User: The target is a Cupin 2 conserved barrel domain-containing protein from Actinomycetota.

Target sequence: MSTFTRDNTELAVDVPGAGQQHRAEAGGMTIALERWNAGLDTAEWFADLPGGACQEPHWGYCLKGRVTMRYADGGTEEITAGQAYYIRPGHNAHLVEDTEFVEFTLADRTPGINTVELESAGQR

Starting minibinder: SRDEEFRRLRRSVREARSPEELARALRDVFAAGSYTTRVFELVVEVVKRSRLPDEMRKAAVRVFGAQGLFGDVIALNAALRQ

A model of the two together, with the target as the first chain:
């Protein structure tokens, strides 16, 4: 059995004054422990993706904070502390509060990298 | 000599002259080792280049976004806002 904390996982991203991402891989999943400051928004960075949005599904649990999800089909959803979540394809996010969460994705990184040129929607 | 391999790959990223070359160079960096702060910082460096043609910047962002981690794009936004 393995447990993951910020103390025993690799620091993958460190932005002083803004937040951090720690990563581990286990059981075919990438497990990310993340903390980010309020005010961050994804739209500018997803603008060049298909549909102007991230097409990767995510699963996780929000430990702290609040995030507004905006979907390409026009829907919105809120994720707040104490909620497990599923983020469906076609999404953007805005961090309303300082947010801490754990997020799970499939660990298959090669197809994701290799599909940037060919296909980025409907992974798998 | 993982450090030597990383420096070679980083040079390829810095010397890329087309969207296809840059995407390939970044893909090779991601494939060669653990995703770490030095890899993230390289992506930030590329995206922030003031003389980078828009199509090359877009190619870099798309390769980074294709990693499939929701938080990776949030991280890029945080780093670029300073």
């Amino acid at each position: 059995m393995s447990t993951f904390t910020r103390d025993n996982t690799e620091l993958a991203v460190d932005v002083p004054g803004a937040g951090q991402q720690h990563r581990a891989e286990a059981g075919g999943m990438t497990i990310a422990l993340e903390r980010w400051n309020a005010g961050l928004d994804t739209a500018e960075w997803f603008a060049d993706l298909p549909g102007g949005a991230c097409q990767e599904p995510h699963w996780g649990y929000c430990l702290k904070g609040r995030v507004t999800m905006r979907y390409a089909d026009g829907g919105t959803e809120e994720i707040t502390a104490g909620q497990a979540y599923y983020i469906r394809p076609g999404h953007n996010a805005h961090l309303v509060e300082d947010t801490e969460f754990v997020e799970f994705t499939l660990a298959d990184r090669t197809p994701g990298i290799n599909t940037v040129e060919l296909e980025s929607a409907g992974q798998r | 000599s993982r450090d030597e391999e990383f420096r070679r790959l980083r040079r390829s990223v810095r010397e890329a002259r087309s969207p296809e070359e840059l995407a390939r160079a970044l893909r090779d960096v991601f494939a060669a080792g653990s995703y770490t702060t030095r890899v993230f910082e390289l992506v930030v460096e590329v995206v922030k280049r003031s003389r980078l043609p828009d199509e090359m910047r877009k190619a870099a962002v798309r390769v980074f976004g294709a990693q499939g981690l929701f938080g990776d794009v949030i991280a890029l936004n945080a780093a670029l806002r300073q």

Model: All structures and effects on binding discussed here are computed predictions, not measurements.

User: The starting binder has no reliable pose, so its Phe70 and Ile74, in helix 5, have no assignable contacts. Should I worry that F70W with I74Q might wreck binding?

Model: Yes, binding is predicted to worsen. This variant cannot be placed confidently either, so contacts offer no explanation. The start remains the current lead.

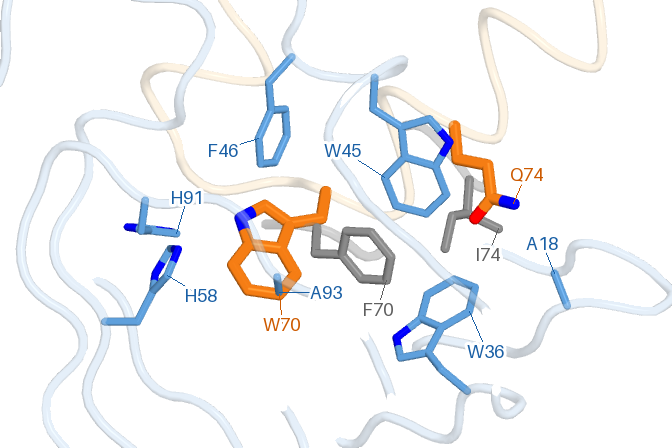
F70W and I74Q are overlaid near target Trp36, Trp45 and Phe46, with old side chains gray, new ones orange and target residues blue. Here and below, any dashes link polar atoms that lie close in one sampled model; some don't hold up in repeat predictions, and the text doesn't count them.

User: Binder Asp3 and Phe6, in helix 1, also lack assignable contacts. Does D3R with F6V enhance predicted affinity?

Model: Yes, greatly, and this becomes the current lead. The binder now docks confidently, though neither new residue steadily touches the target. The effect may be indirect, and neither substitution can be credited alone.

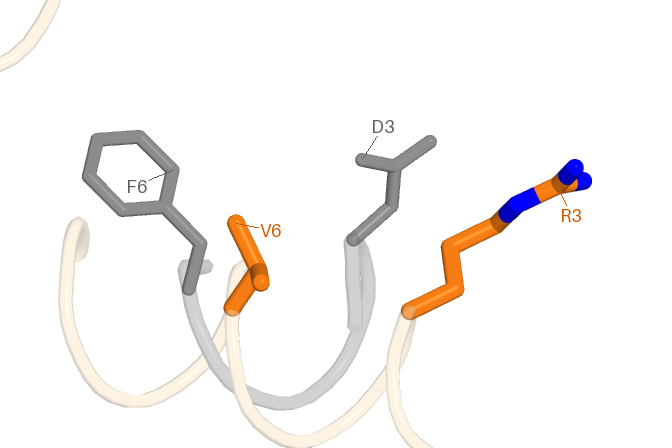
D3R and F6V are overlaid, with no target residue near enough to draw.

User: Binder loop residue Leu69 grazes target Arg23, while binder Phe70 rests against target Phe46, Cys54 and His58. Is L69Q with F70H a predicted improvement?

Model: No, a step backward. The pose shifts, Gln69 hydrogen-bonds to Arg23, and His70 lies against Phe46 and hydrogen-bonds to His58. Those bonds may not repay the cost of taking polar groups out of water.

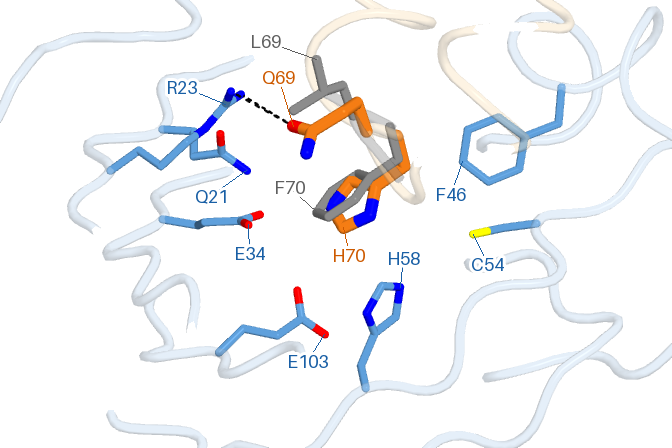
L69Q and F70H are shown with target Arg23, Phe46, Cys54 and His58.

User: Binder Asp72, in helix 5, forms a salt bridge with target Arg23. Could D72T damage binding?

Model: Yes, weaker binding is predicted. Thr72 only brushes Arg23. In the shifted pose, binder Val73 gains target Leu49 and binder Phe70 loses target His58. Losing the charge pair is the likely cost.

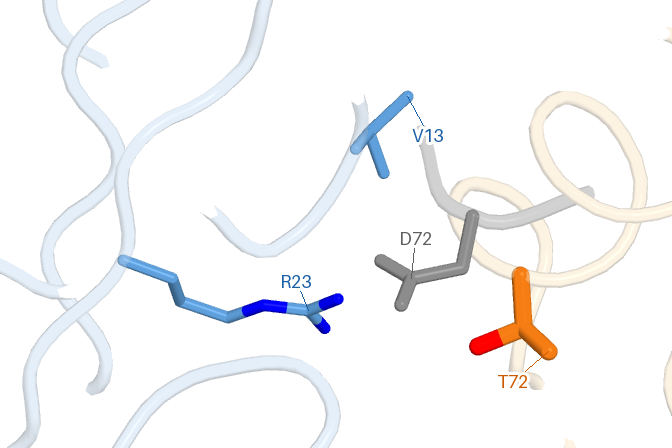
D72T is shown with target Val13 and Arg23.

User: Binder Lys58, in helix 4, leans on target Asp48, and binder Val73, in helix 5, on target Phe46. Does K58N with V73F raise affinity?

Model: No, predicted affinity falls sharply, and no reliable pose remains. Phenylalanine may be too bulky beside Phe46, though removing a positive charge near Asp48 could also matter.

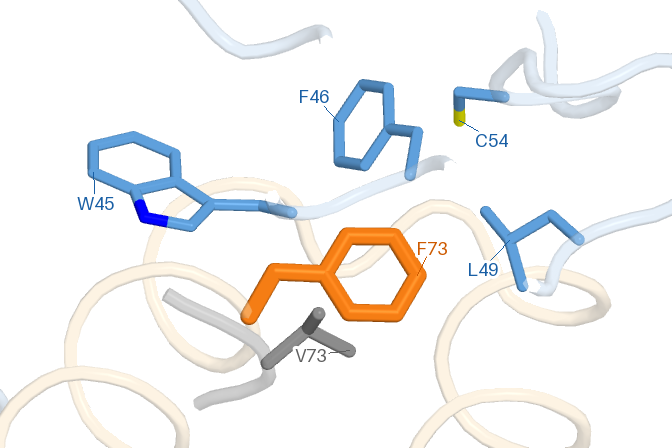
V73F is shown with target Trp45, Phe46 and Leu49.

User: Binder Ala75, in helix 5, lightly touches target Val13 and Val15. Is A75V expected to improve on the current lead?

Model: No, it is roughly equal and is not kept. Val75 packs against target Val13 and Ile113, and the binder shifts to reach target Arg109 and Thr110. Losing the Arg23 salt bridge and packing against target His58 and Trp36 may cancel those gains.

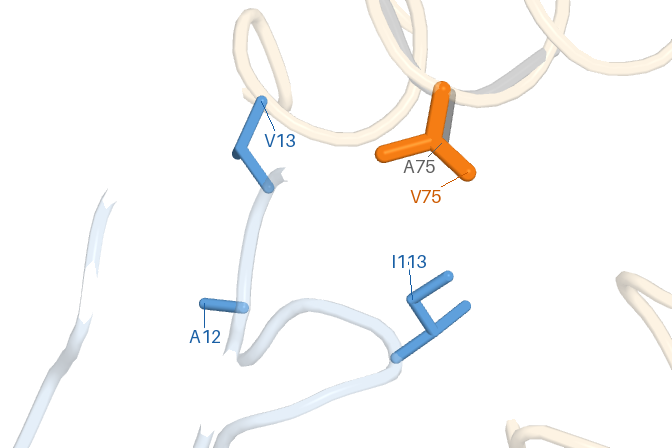
A75V is overlaid near target Ala12, Val13 and Ile113.

User: Binder Val61, in helix 4, sits against target Leu49, and binder Gly71, in helix 5, skims target Val13 and Gln21. Should I worry about V61M with G71Y?

Model: Yes, predicted binding is far worse, with no dependable pose. Tyrosine may overfill the space at position 71, but its effect cannot be separated from methionine's.

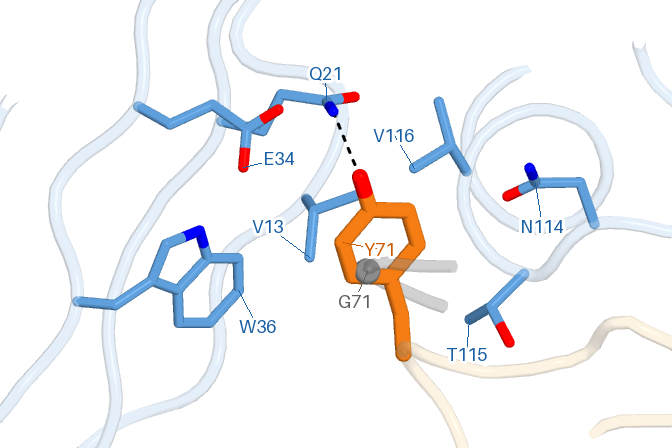
G71Y is shown with target Val13, Gln21, Glu34 and Trp36.

User: Binder Asp72 pairs with target Arg23. Does D72E enhance affinity?

Model: No, predicted affinity is comparable, so aspartate stays. Glu72 preserves the salt bridge, which probably explains the tolerance in this design. Binder Val73 gains target Leu49, while binder Ala78 loses target Trp45.

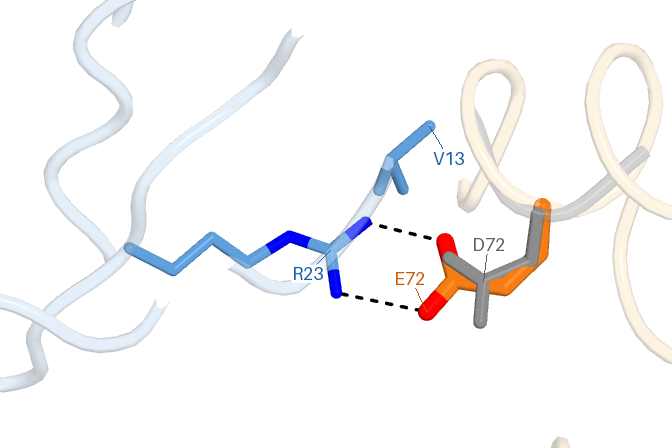
D72E is shown with target Val13 and Arg23.

User: In binder helix 4, Arg57 forms a salt bridge with target Asp48, and Arg62 hydrogen-bonds to that residue's backbone. Is R57L with R62H a predicted improvement?

Model: No, a large step backward. The binder no longer docks confidently. Leucine cannot pair with a charge, and histidine is shorter than arginine and mostly neutral, so the pair plausibly releases the hold on Asp48.

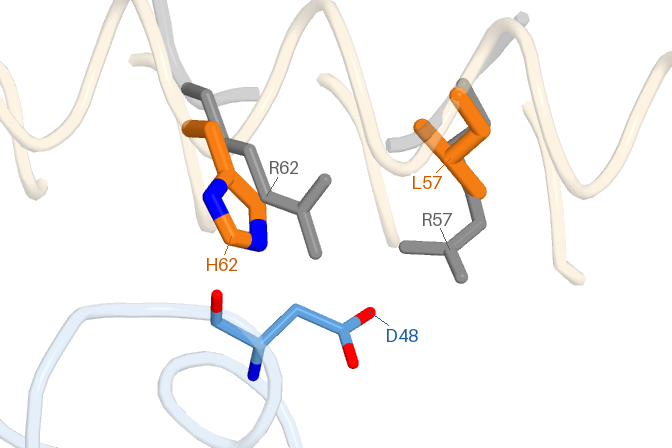
R57L and R62H are shown with target Asp48.

User: Binder Ala78, in helix 5, packs against target Trp45. Might A78R wreck binding?

Model: Yes, binding is predicted to worsen greatly, and the pose becomes uncertain. A long, charged side chain probably cannot fit where a methyl group meets the tryptophan ring.

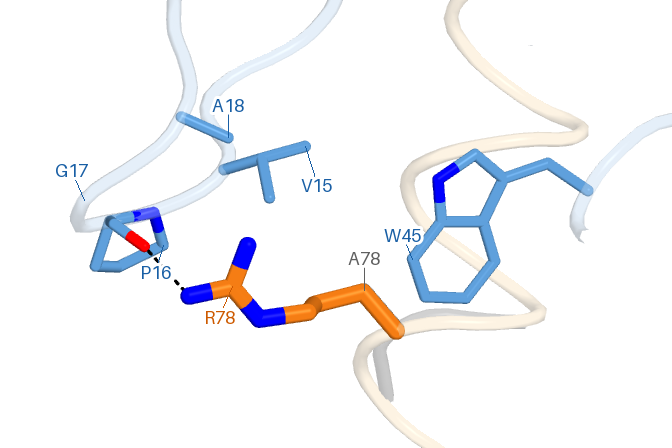
A78R is shown with target Val15, Pro16 and Trp45.

User: Binder Asn77, in helix 5, touches target Trp45 and hydrogen-bonds to its backbone. Does N77L increase affinity?

Model: No, modelled affinity is diminished. Leu77 still meets Trp45, but the hydrogen bond disappears and the pose moves. The amide likely positions the helix in a way that packing alone cannot.

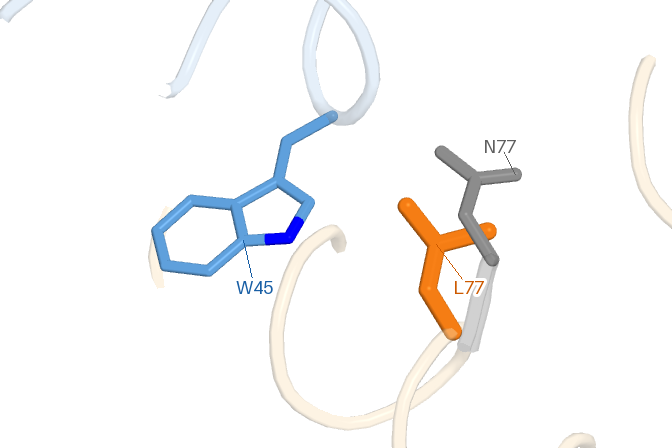
N77L is shown with target Trp45.

User: Binder Gly71 makes only glancing contact with target Val13 and Gln21. Is G71A predicted to beat the current lead?

Model: Yes, it is an improvement and is carried forward. Ala71 nestles against target Val13, Gln21 and Trp36, although binder Phe70 loses target His58. The methyl probably fills a small hollow, and alanine also favors a helix more than glycine does.

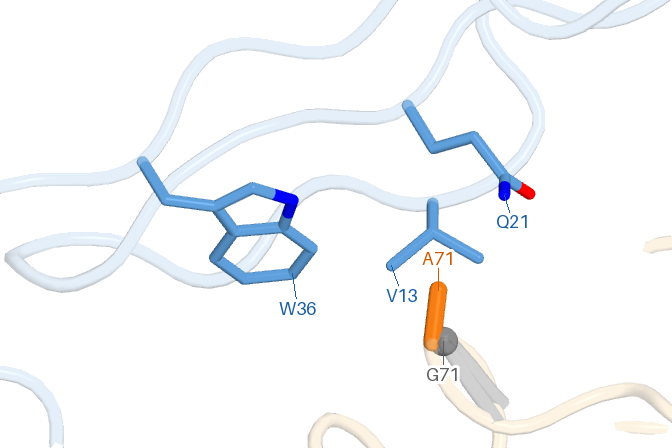
G71A is shown with target Val13, Gln21 and Trp36.

User: With binder Ala71 against target Val13, Gln21 and Trp36, should I worry about A71H?

Model: Yes, much weaker binding is predicted. His71 keeps those neighbors and hydrogen-bonds to target Gln21 and Glu34, but the pose shifts and binder Ile74 loses Trp36. The ring seems too large, displacing the helix despite its added bonds.

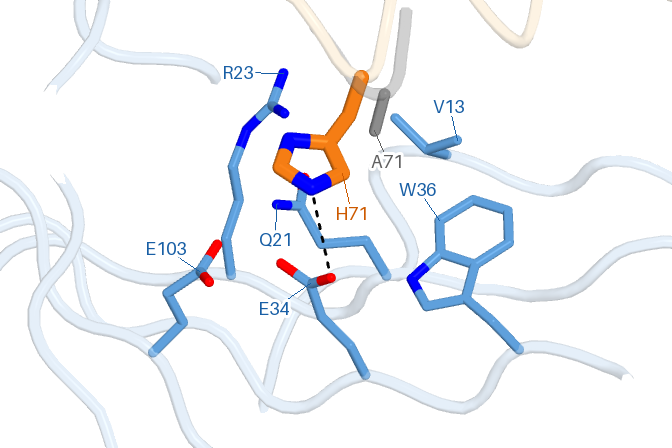
A71H is shown with target Val13, Gln21, Glu34 and Trp36.

User: Binder Arg62 donates a hydrogen bond to the backbone of target Asp48. Does R62E enhance affinity?

Model: No, predicted affinity drops. Glu62 finds no lasting partner, though binder Val61 now touches Asp48. Glutamate cannot donate that bond, and its charge may repel the aspartate.

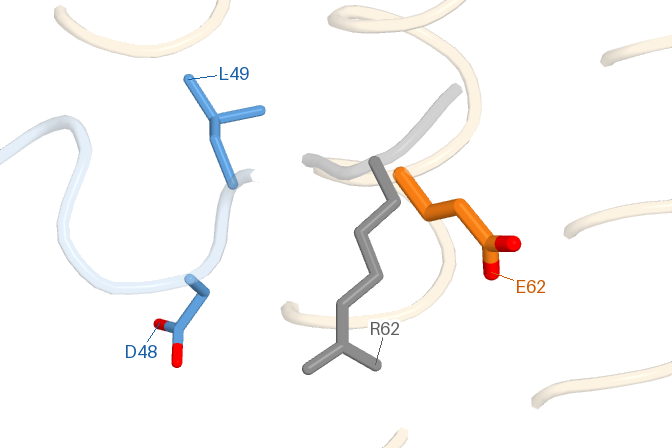
R62E is shown with target Asp48 and Leu49.

User: Binder Leu69, in the loop, just reaches target Arg23. Is L69I a predicted improvement?

Model: No, a major step backward. Ile69 packs more fully against Arg23, so the contacts do not explain it. Branching close to the backbone might strain the loop.

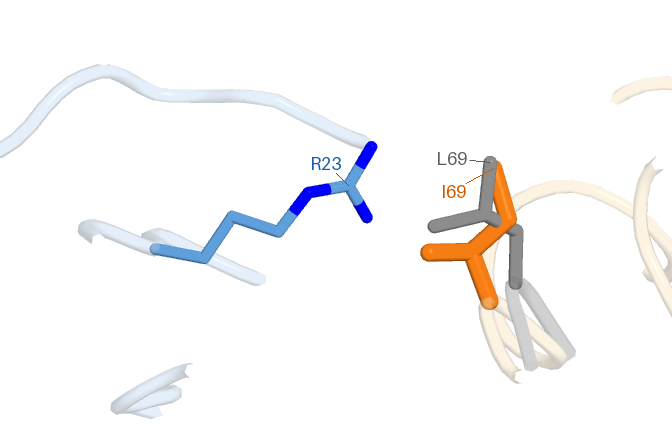
L69I is shown with target Arg23.

User: Binder Phe70 now lies against target Phe46, Leu49, Cys54 and Glu56. Should I worry that F70G might wreck binding?

Model: No, it is predicted to enhance binding, and it joins the current lead. Gly70 merely grazes Phe46, but the binder shifts and its Thr37 gains a hydrogen bond to target Glu10. Removing the ring may let the whole binder settle better.

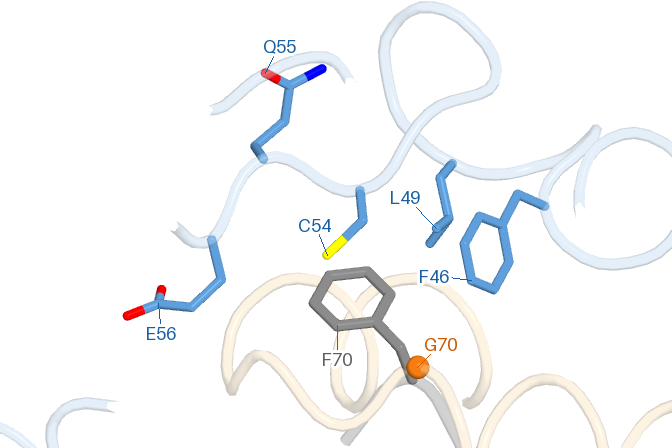
F70G is shown with target Phe46, Leu49, Cys54 and Glu56.

User: Binder Thr37, in helix 3, bonds to target Glu10 and touches target Ala12, while binder Ala71 meets target Val13, Gln21 and Trp36. Does T37W with A71L raise affinity?

Model: No, computed affinity is greatly diminished, with no trustworthy pose. Leucine may crowd the hollow, and tryptophan removes threonine's hydroxyl. Either or both could be responsible.

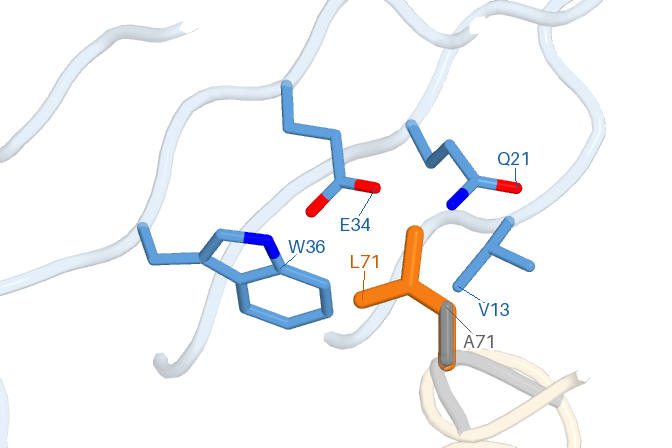
A71L is laid onto the earlier pose beside target Val13, Gln21, Glu34 and Trp36.

User: Binder Asp72 still pairs with target Arg23. With Gly70 and Ala71 now in the binder, is D72E a predicted improvement?

Model: No, here it is a step backward. Glu72 retains the salt bridge and adds contact with target Val13, so no lost contact accounts for it. The extra length, tolerated earlier, may suit the shifted pose less well.

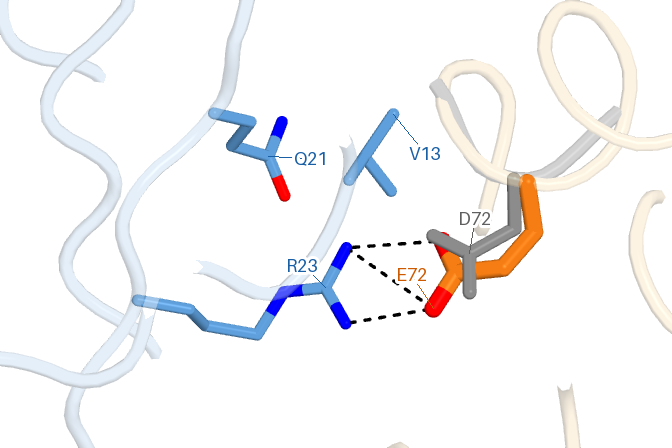
D72E is shown with target Val13, Gln21 and Arg23.

User: Which design ranks best overall?

Model: The one carrying D3R, F6V, F70G and G71A. It has a confidently modelled interface and is predicted to bind far better than the start.

Its sequence: SRREEVRRLRRSVREARSPEELARALRDVFAAGSYTTRVFELVVEVVKRSRLPDEMRKAAVRVFGAQGLGADVIALNAALRQ

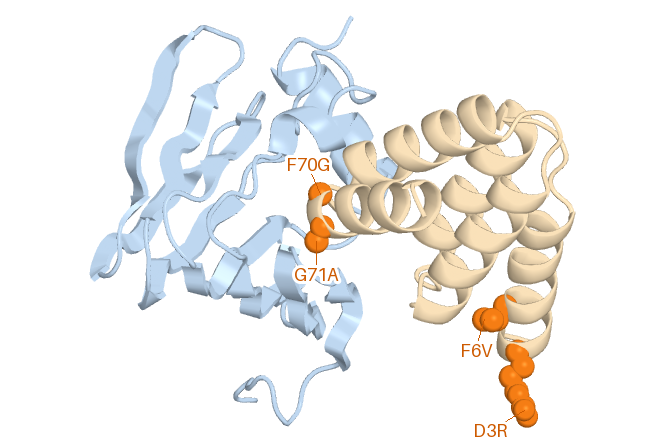
The final complex shows the target in pale blue, the binder in pale orange and side chains that differ from the start as orange spheres.

User: What does this target want from a binder?

Model: The predictions favor an interface centered on compact side chains in binder helix 5. There, Gly70 outranks phenylalanine, and Ala71 fits against target Val13, Gln21 and Trp36. Binder Val73, Ile74 and Ala78 supply nonpolar packing across target Trp45 and Phe46.

Polar contacts surround that patch. Binder Asp72 pairs with target Arg23, binder Asn77 bonds to the backbone of target Trp45, and binder Arg57, Lys58 and Arg62 gather around target Asp48, beside binder Val61 on target Leu49. Binder Thr37 and Arg81 reach target Glu10 and Glu44, respectively, though no variant isolates their contributions. Away from the interface, binder Arg3 and Val6 are favored as a pair.

The predictions disfavor bulk at binder positions 71 and 78, isoleucine at 69, glutamate at 62, leucine at 77 and replacing Asp72 in the final pose. Added contacts alone do not reliably improve predicted binding, and side chains small enough to let helix 5 settle appear to matter more.